# Editing a nanobody against ribosomal protein L7ae

The target is 50S ribosomal protein L7ae from Bacillota, possibly a single domain of it: MNKVTNLIQLAYRAGKVAKGDSLLVSIQKSQAKLVLVSSLCGQNRMKKIQDKCTYYNVPYIVVEPSVLDDVSYKKMSAIAIVDSGFAKAIIEKMKG

The starting binder is a nanobody (VHH): QVQLVESGGGLVQAGGSLRLSCAASGSIFSNNVMGWYRQAPGKQRELVAAIDDRGGTFYADSVKGRFTISRDNAKNTVYLQMNSLKPGDTAVYYCNLSEEVRGEIYSYWGQGTQVTVSS

Computed backbone of the complex, before any changes:
Amino acid sequence: MNKVTNLIQLAYRAGKVAKGDSLLVSIQKSQAKLVLVSSLCGQNRMKKIQDKCTYYNVPYIVVEPSVLDDVSYKKMSAIAIVDSGFAKAIIEKMKG
Amino acid sequence: QVQLVESGGGLVQAGGSLRLSCAASGSIFSNNVMGWYRQAPGKQRELVAAIDDRGGTFYADSVKGRFTISRDNAKNTVYLQMNSLKPGDTAVYYCNLSEEVRGEIYSYWGQGTQVTVSS
């Protein structure tokens, strides 16, 4: 059982995750508080996400694919956490 | 279609306790999250606590150690036990149910219940 994945899943189902087309928008509009990118994310997409995060001063973490597995009914290679409380809690669980 | 009904709000002195209840009815999918948000005048609505259908919880830093969220899945009811209340907890508290259907998140909201904490 991956405790950080369970917290991300809770954030997702609570509507606190931006994904797909809305991910980059959430970074640009200062909604994103943390971005998680799977290490299997395509290199062009990863670079674009990382560049946006750097420009808009949003922290990002490259994670093992298993961290994002089973978070959603659909597979996701990158997500943004749009709630500061969830973002802080997720960062803390990844450090510990 | 999901309907949410909150109860349990009121006026209480600082240091006191209240217990909020929210009953959900209608067509509810598994893998939902129920939670409590609050909105004070002039401020944005903020997430206070959330609980999934398997008992996983989240709390905002401002309420950790003082508030406890729980749910009764048989009744589709969520509770918020609020202890050691402070004037800063004064707000309208809204029940929320969010659920994933085919990769999309749908949210339903109650009408809200007023909590007022006086000195």

Both chains are numbered sequentially, with no antibody numbering scheme. The target site combines a helical stretch carrying Asn6, Gln9, Leu10, Tyr12, Arg13 and Ala14, a helical patch at Gly85, Phe86 and Ala89, and a loop from Ser72 to Lys74. Initially, the binder's Val33 rests on target Leu10 and Arg13, its Leu47 and Phe58 meet Phe86, and its CDR3 reaches Tyr12 and the loop.

Every structure and effect described here is computed, not measured. Each trial edits the parent, the best design up to that point.

## S98M/E100V/I105Y

What follows from three CDR3 edits, S98M/E100V/I105Y? Predicted affinity decreases sharply, and no reliable pose emerges. In the parent, Ser98 sits against target Ala14, Glu100 hydrogen-bonds to Tyr12, Ser72 and the Tyr73 backbone, and Ile105 lies on Tyr12 and Arg13. Valine cannot make glutamate's side-chain bonds and the other edits add bulk, so any could contribute.

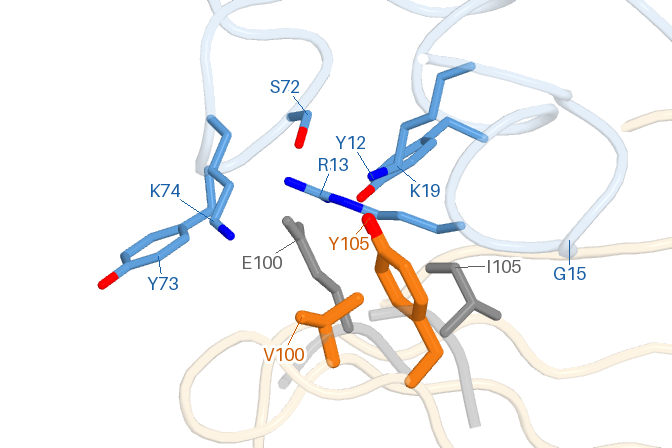
E100V/I105Y on the parent's pose near target Tyr12, Arg13 and Ser72, with old side chains gray, new ones orange and target residues blue. In every panel, a dashed line is a polar contact in that particular model; the text follows the consensus of the predictions, so the two can differ.

## F58Y/E99Q

How does F58Y/E99Q, in CDR2 and CDR3, fare? The predicted loss is large. The binder shifts, and its residue 58 leaves target Gly85 and Phe86 for Leu7, Ala89 and Lys93. Residue 99 loses its faint contact with Arg13, and binder Arg54 its bond to Gln9. Why such conservative edits move the pose is unclear.

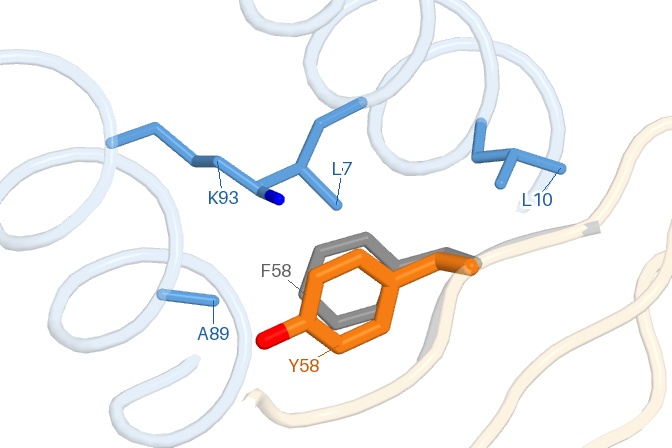
F58Y near target Leu7, Ala89 and Lys93, with the parent laid onto the new pose.

## A50I/F58Y/S98A

And A50I/F58Y/S98A? It is predicted to be tolerated, with essentially no change, so the parent stays. In CDR2, Ile50 reaches target Leu10 and Phe86, where alanine had no steady contact, and Tyr58 hydrogen-bonds to the Gly85 and Phe86 backbone. Ala98 still meets Ala14, while binder Asn31 leaves Arg13. Added contacts need not bring a net predicted gain.

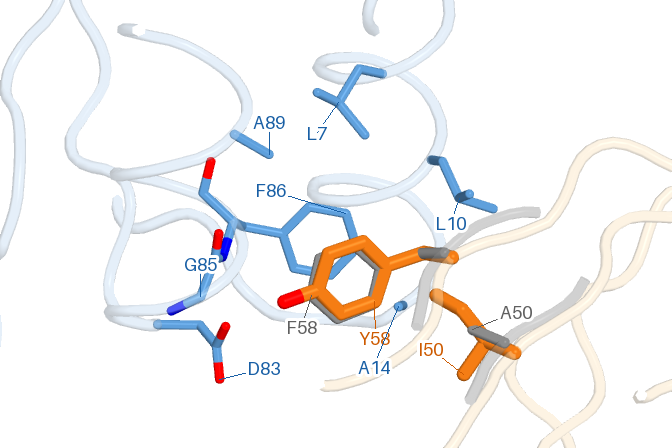
A50I/F58Y beside target Leu10, Gly85 and Phe86.

## V33E/F58N

What happens with the polar replacements V33E/F58N? They are predicted to be severely damaging, leaving no dependable pose. The parent's Val33, in CDR1, covers target Leu10 and Arg13, and its Phe58 covers Gly85 and Phe86. Glutamate might pair with arginine, but putting charge against leucine and removing an aromatic ring probably costs more.

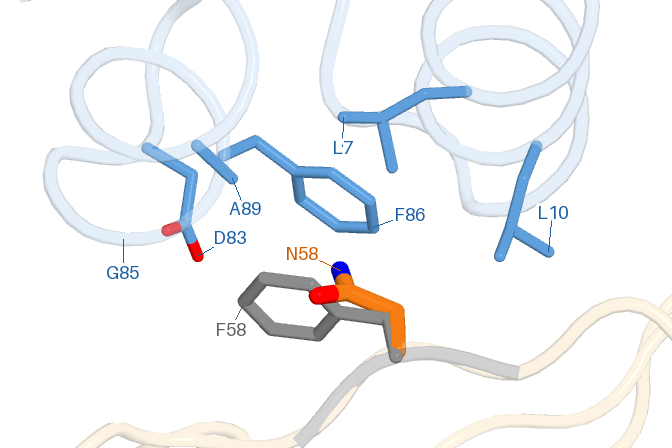
F58N on the parent's pose, near target Gly85 and Phe86.

## F58Y/S107H

Where does F58Y/S107H lead? Predicted affinity increases, and this becomes the parent. Tyr58 keeps the ring against target Gly85 and Phe86, while His107 in CDR3 grazes Ala14 and Gly15, where serine had no steady partner. Binder Ser98 gains a hydrogen bond to the Arg13 backbone, though Glu100 loses its bond to Tyr73. Tyr58 has now appeared with three different outcomes, so its company seems to matter.

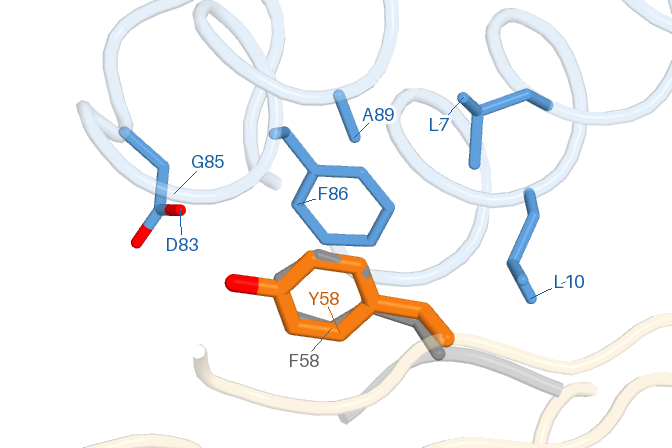
F58Y beside target Gly85, Phe86 and Ala89.

## N31S/I105L

What comes of N31S/I105L, in CDR1 and CDR3? A much weaker binder is expected. Ser31 hydrogen-bonds to target Arg13, where asparagine packed. Leu105 keeps Tyr12 but loses isoleucine's contacts with Arg13 and Gly15, and new salt bridges elsewhere do not compensate. Isoleucine's branching may fit this surface better, although neither edit is tested alone.

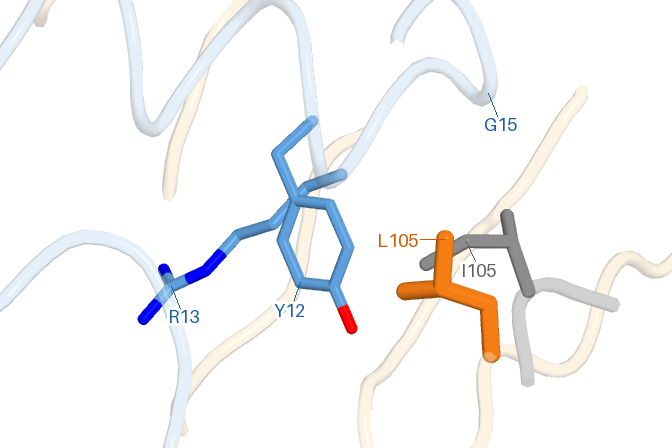
I105L near target Tyr12, Arg13 and Gly15.

## Y58R/E100D/H107E

How does the model respond to Y58R/E100D/H107E? It predicts a large loss and cannot place the binder with confidence. Arginine replaces the ring on target Gly85 and Phe86, and glutamate replaces a histidine lightly touching Ala14. Asp100 keeps its charge but may be too short for glutamate's bonds to Tyr12 and Ser72.

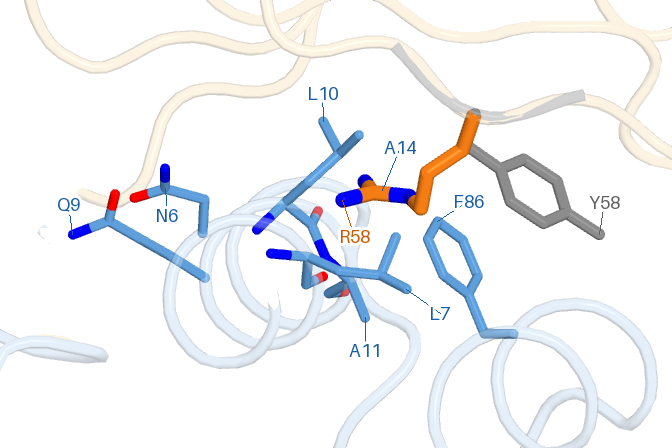
Y58R on the parent's pose, near target Leu7, Leu10 and Phe86.

## R54Q/G56R/S98G

What if R54Q/G56R/S98G moves an arginine along CDR2 and trims CDR3? Predicted affinity falls steeply. Gln54 loses the bond to target Gln9. Arg56 bonds to Asn6 and Gln9, where glycine only brushed Leu10, but it too puts positive charge near Arg13. Gly98 lacks serine's hydroxyl and loses the bond to the Arg13 backbone, a plausible part of the cost.

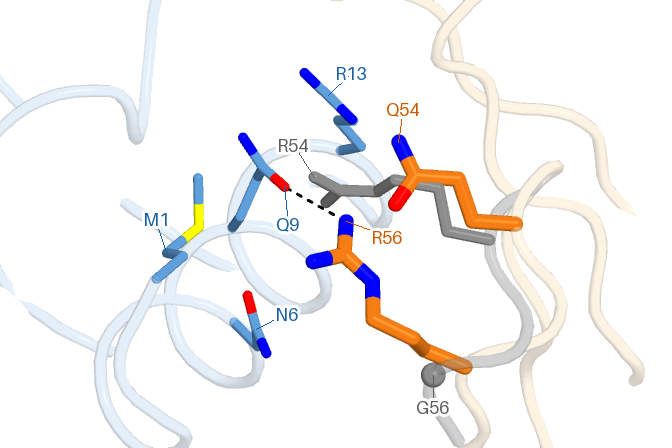
R54Q/G56R near target Asn6, Gln9 and Arg13.

## D52F/H107S

What does D52F/H107S do? It is predicted to be strongly damaging. Phe52 in CDR2 spreads over target Asn6, Gln9 and Leu10, where aspartate only grazed Leu10, and Ser107 brushes Arg13 instead of Ala14 and Gly15. The pose shifts, and binder Tyr58 leaves Gly85 and Phe86. The new ring may find room at that patch's expense.

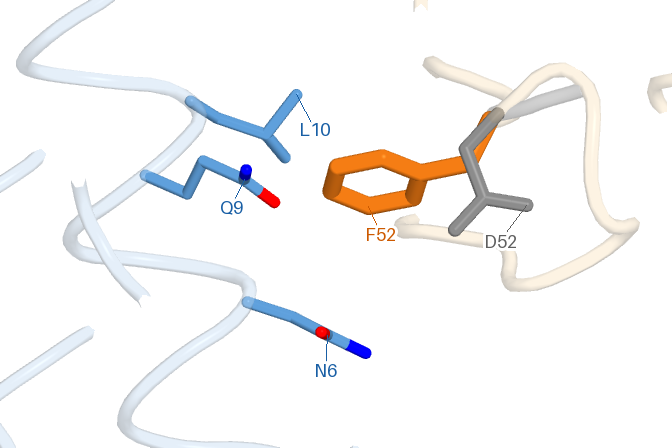
D52F near target Asn6, Gln9 and Leu10, with the parent laid onto the new pose.

## V33T/S98G

How do the small changes V33T/S98G turn out? They bring a large predicted loss, with no trustworthy pose. Threonine resembles valine in shape but brings a hydroxyl to the contact with target Leu10 and Arg13. Glycine again removes the side chain that bonds to the Arg13 backbone. Either could be responsible.

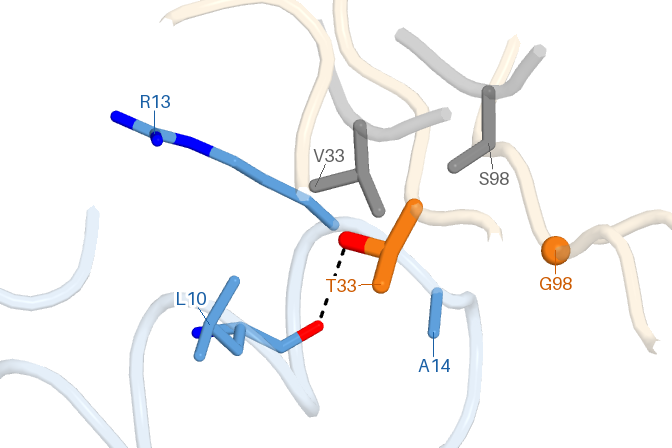
V33T/S98G near target Leu10, Arg13 and Ala14.

## Y58N/S98R

What about Y58N/S98R? This variant is expected to be a far weaker binder. It adopts a different pose, with neither new residue steadily touching the target. The ring on target Gly85 and Phe86 is gone, and a long cation probably suits the space beside Arg13 poorly.

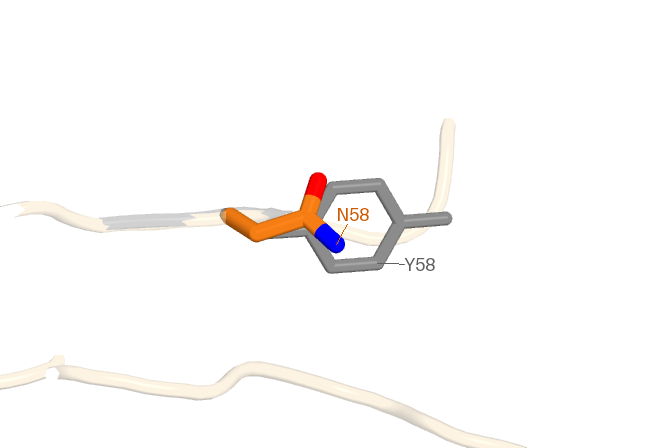
Y58N, with the parent laid onto the new pose and no target residue close enough to draw.

## G56H/S98K

What is the effect of G56H/S98K? Predicted affinity drops heavily, and no convincing pose forms. Histidine adds bulk where glycine skimmed target Leu10, while lysine replaces the serine bonded to the Arg13 backbone. Crowding and repulsion at 98 would fit the previous trial, but His56 may also contribute.

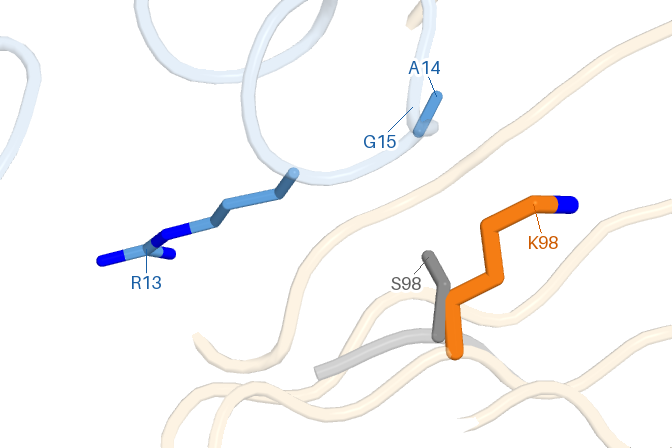
S98K near target Arg13, Ala14 and Gly15.

## G56V/E99Q/G103E

How does G56V/E99Q/G103E compare with the parent? It is predicted to be advantageous and is carried forward. Val56 packs against target Asn6 and Leu10, while residue 99 still only grazes Arg13. Glu103 in CDR3 keeps a backbone bond to Lys19, loses one to Tyr12, and lies against Lys74, whose charge should suit it. Both former glycines add contact surface, which may explain the predicted gain. E99Q, earlier part of a large predicted loss, is acceptable in this combination.

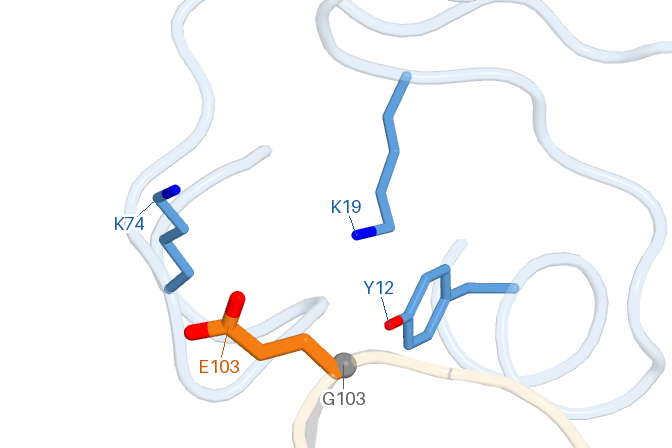
G103E near target Tyr12, Lys19 and Lys74.

## A50I/D52N

What happens when CDR2 receives A50I/D52N? A stronger binder is expected, and it becomes the parent. Ile50 packs against target Leu10 and Ala14, where alanine only grazed Leu10. Asn52 keeps aspartate's Leu10 contact and adds hydrogen bonds to Asn6 and Gln9, plausibly because its amide can donate as well as accept. Binder Tyr58 gains Ala89 and a bond to the Phe86 backbone, while framework bonds to target Lys16 and Lys88 disappear.

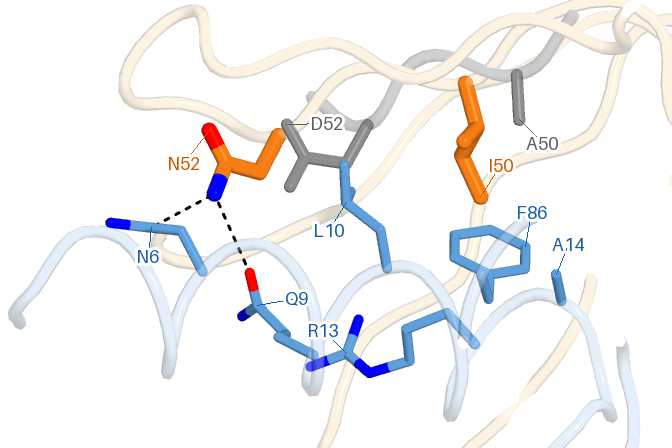
A50I/D52N near target Asn6, Gln9, Leu10 and Ala14.

## N52H/Y58I/I105F

How does N52H/Y58I/I105F fare? The edits are predicted to be highly damaging, and the pose becomes uncertain. Histidine replaces the amide bonded to target Asn6 and Gln9, isoleucine removes the ring and hydroxyl at Phe86, and phenylalanine adds bulk at Tyr12 and Arg13. With three contact regions altered, no single cause stands out.

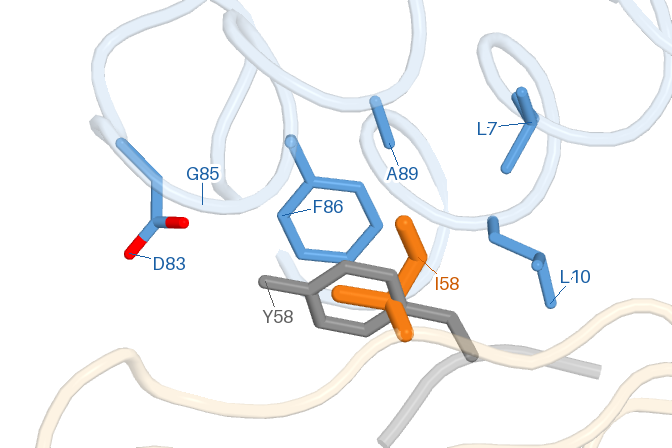
Y58I near target Gly85, Phe86 and Ala89.

## I50T/N52D

What does I50T/N52D bring? The predicted loss is large. Thr50 only brushes target Leu10 and Phe86, and Asp52 keeps Leu10 but loses the bonds to Asn6 and Gln9. Binder Tyr58 and Ser98 also lose hydrogen bonds. This roughly reverses A50I/D52N, supporting the pair's value without separating its members.

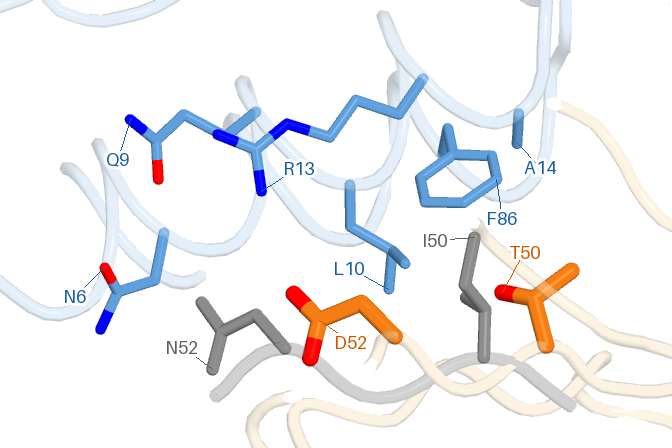
I50T/N52D near target Asn6, Gln9, Leu10 and Phe86.

## N52L/S98Y

And the hydrophobic and aromatic replacements N52L/S98Y? Predicted affinity decreases greatly, with no credible pose. Leucine is close to asparagine in size but cannot make its bonds to target Asn6 and Gln9. Tyrosine keeps a hydroxyl, but probably holds it too far out to copy serine's bond to Arg13.

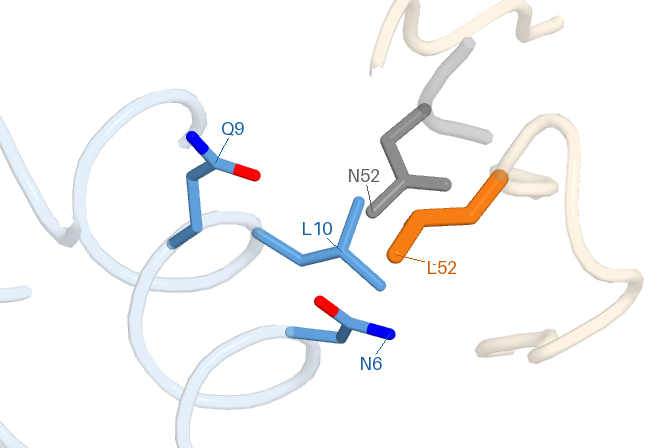
N52L near target Asn6, Gln9 and Leu10.

## N52S/E100Q

What results from N52S/E100Q, which keeps both positions polar? The model expects a much weaker binder. Ser52 loses the bonds to target Asn6 and Gln9 and hardly reaches Leu10. Gln100 bonds to Tyr12 instead of holding Ser72 and Tyr73. Polarity alone seems insufficient, with reach likely to matter at 52 and charge at 100.

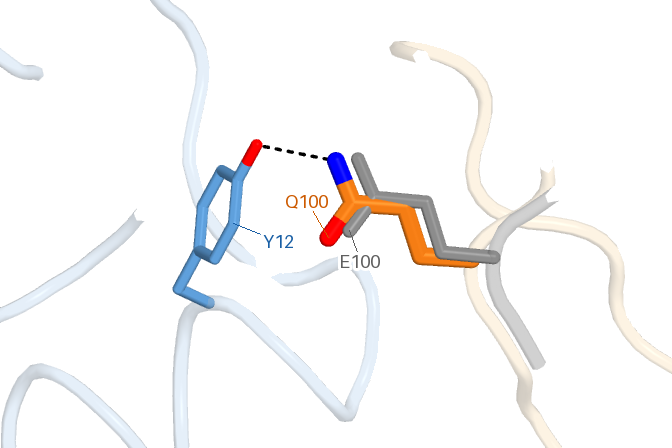
E100Q beside target Tyr12, with the parent laid onto the new pose.

## The resulting design

The best design carries A50I/D52N/G56V/F58Y/E99Q/G103E/S107H. It has a confidently modelled interface and a large predicted gain over the start.

Its sequence is: QVQLVESGGGLVQAGGSLRLSCAASGSIFSNNVMGWYRQAPGKQRELVAIINDRGVTYYADSVKGRFTISRDNAKNTVYLQMNSLKPGDTAVYYCNLSQEVREEIYHYWGQGTQVTVSS

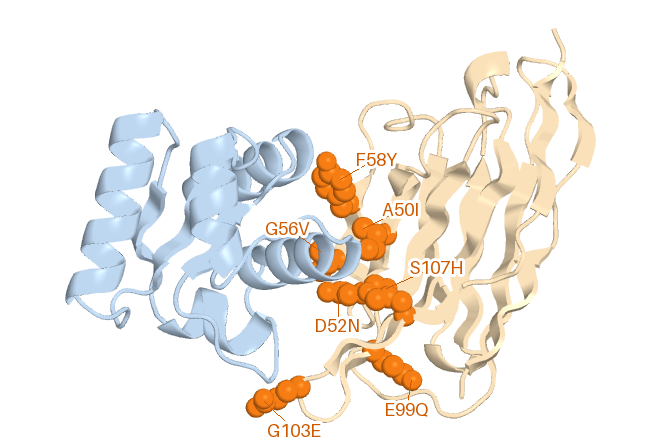
The final complex, with the target pale blue, the binder pale orange and side chains that differ from the start as orange spheres.

## What this target wants

Because the edits came in groups, preferences at individual positions are inferences. The predictions favor a hydrophobic cover for target Leu10, supplied by binder Val33 and Ile50, with Asn52 bonding to Asn6 and Gln9 and Val56 resting on Asn6. At Gly85 and Phe86 they favor an aromatic ring at binder position 58, here tyrosine, with framework Leu47 also on Phe86.

In CDR3, they favor a small residue at 98, with serine able to bond to target Arg13, and isoleucine at 105 against Tyr12 and Arg13. Glutamate at 100 holds Ser72 and Tyr73, and another at 103 lies along Tyr73 and Lys74.

The predictions argue against polar replacements at binder positions 33 and 50, rings at 52, losing the ring at 58, and glycine, bulk or positive charge at 98. Even close substitutes for Asn52, Glu100 and Ile105 accompany large predicted losses, so those side chains are best kept.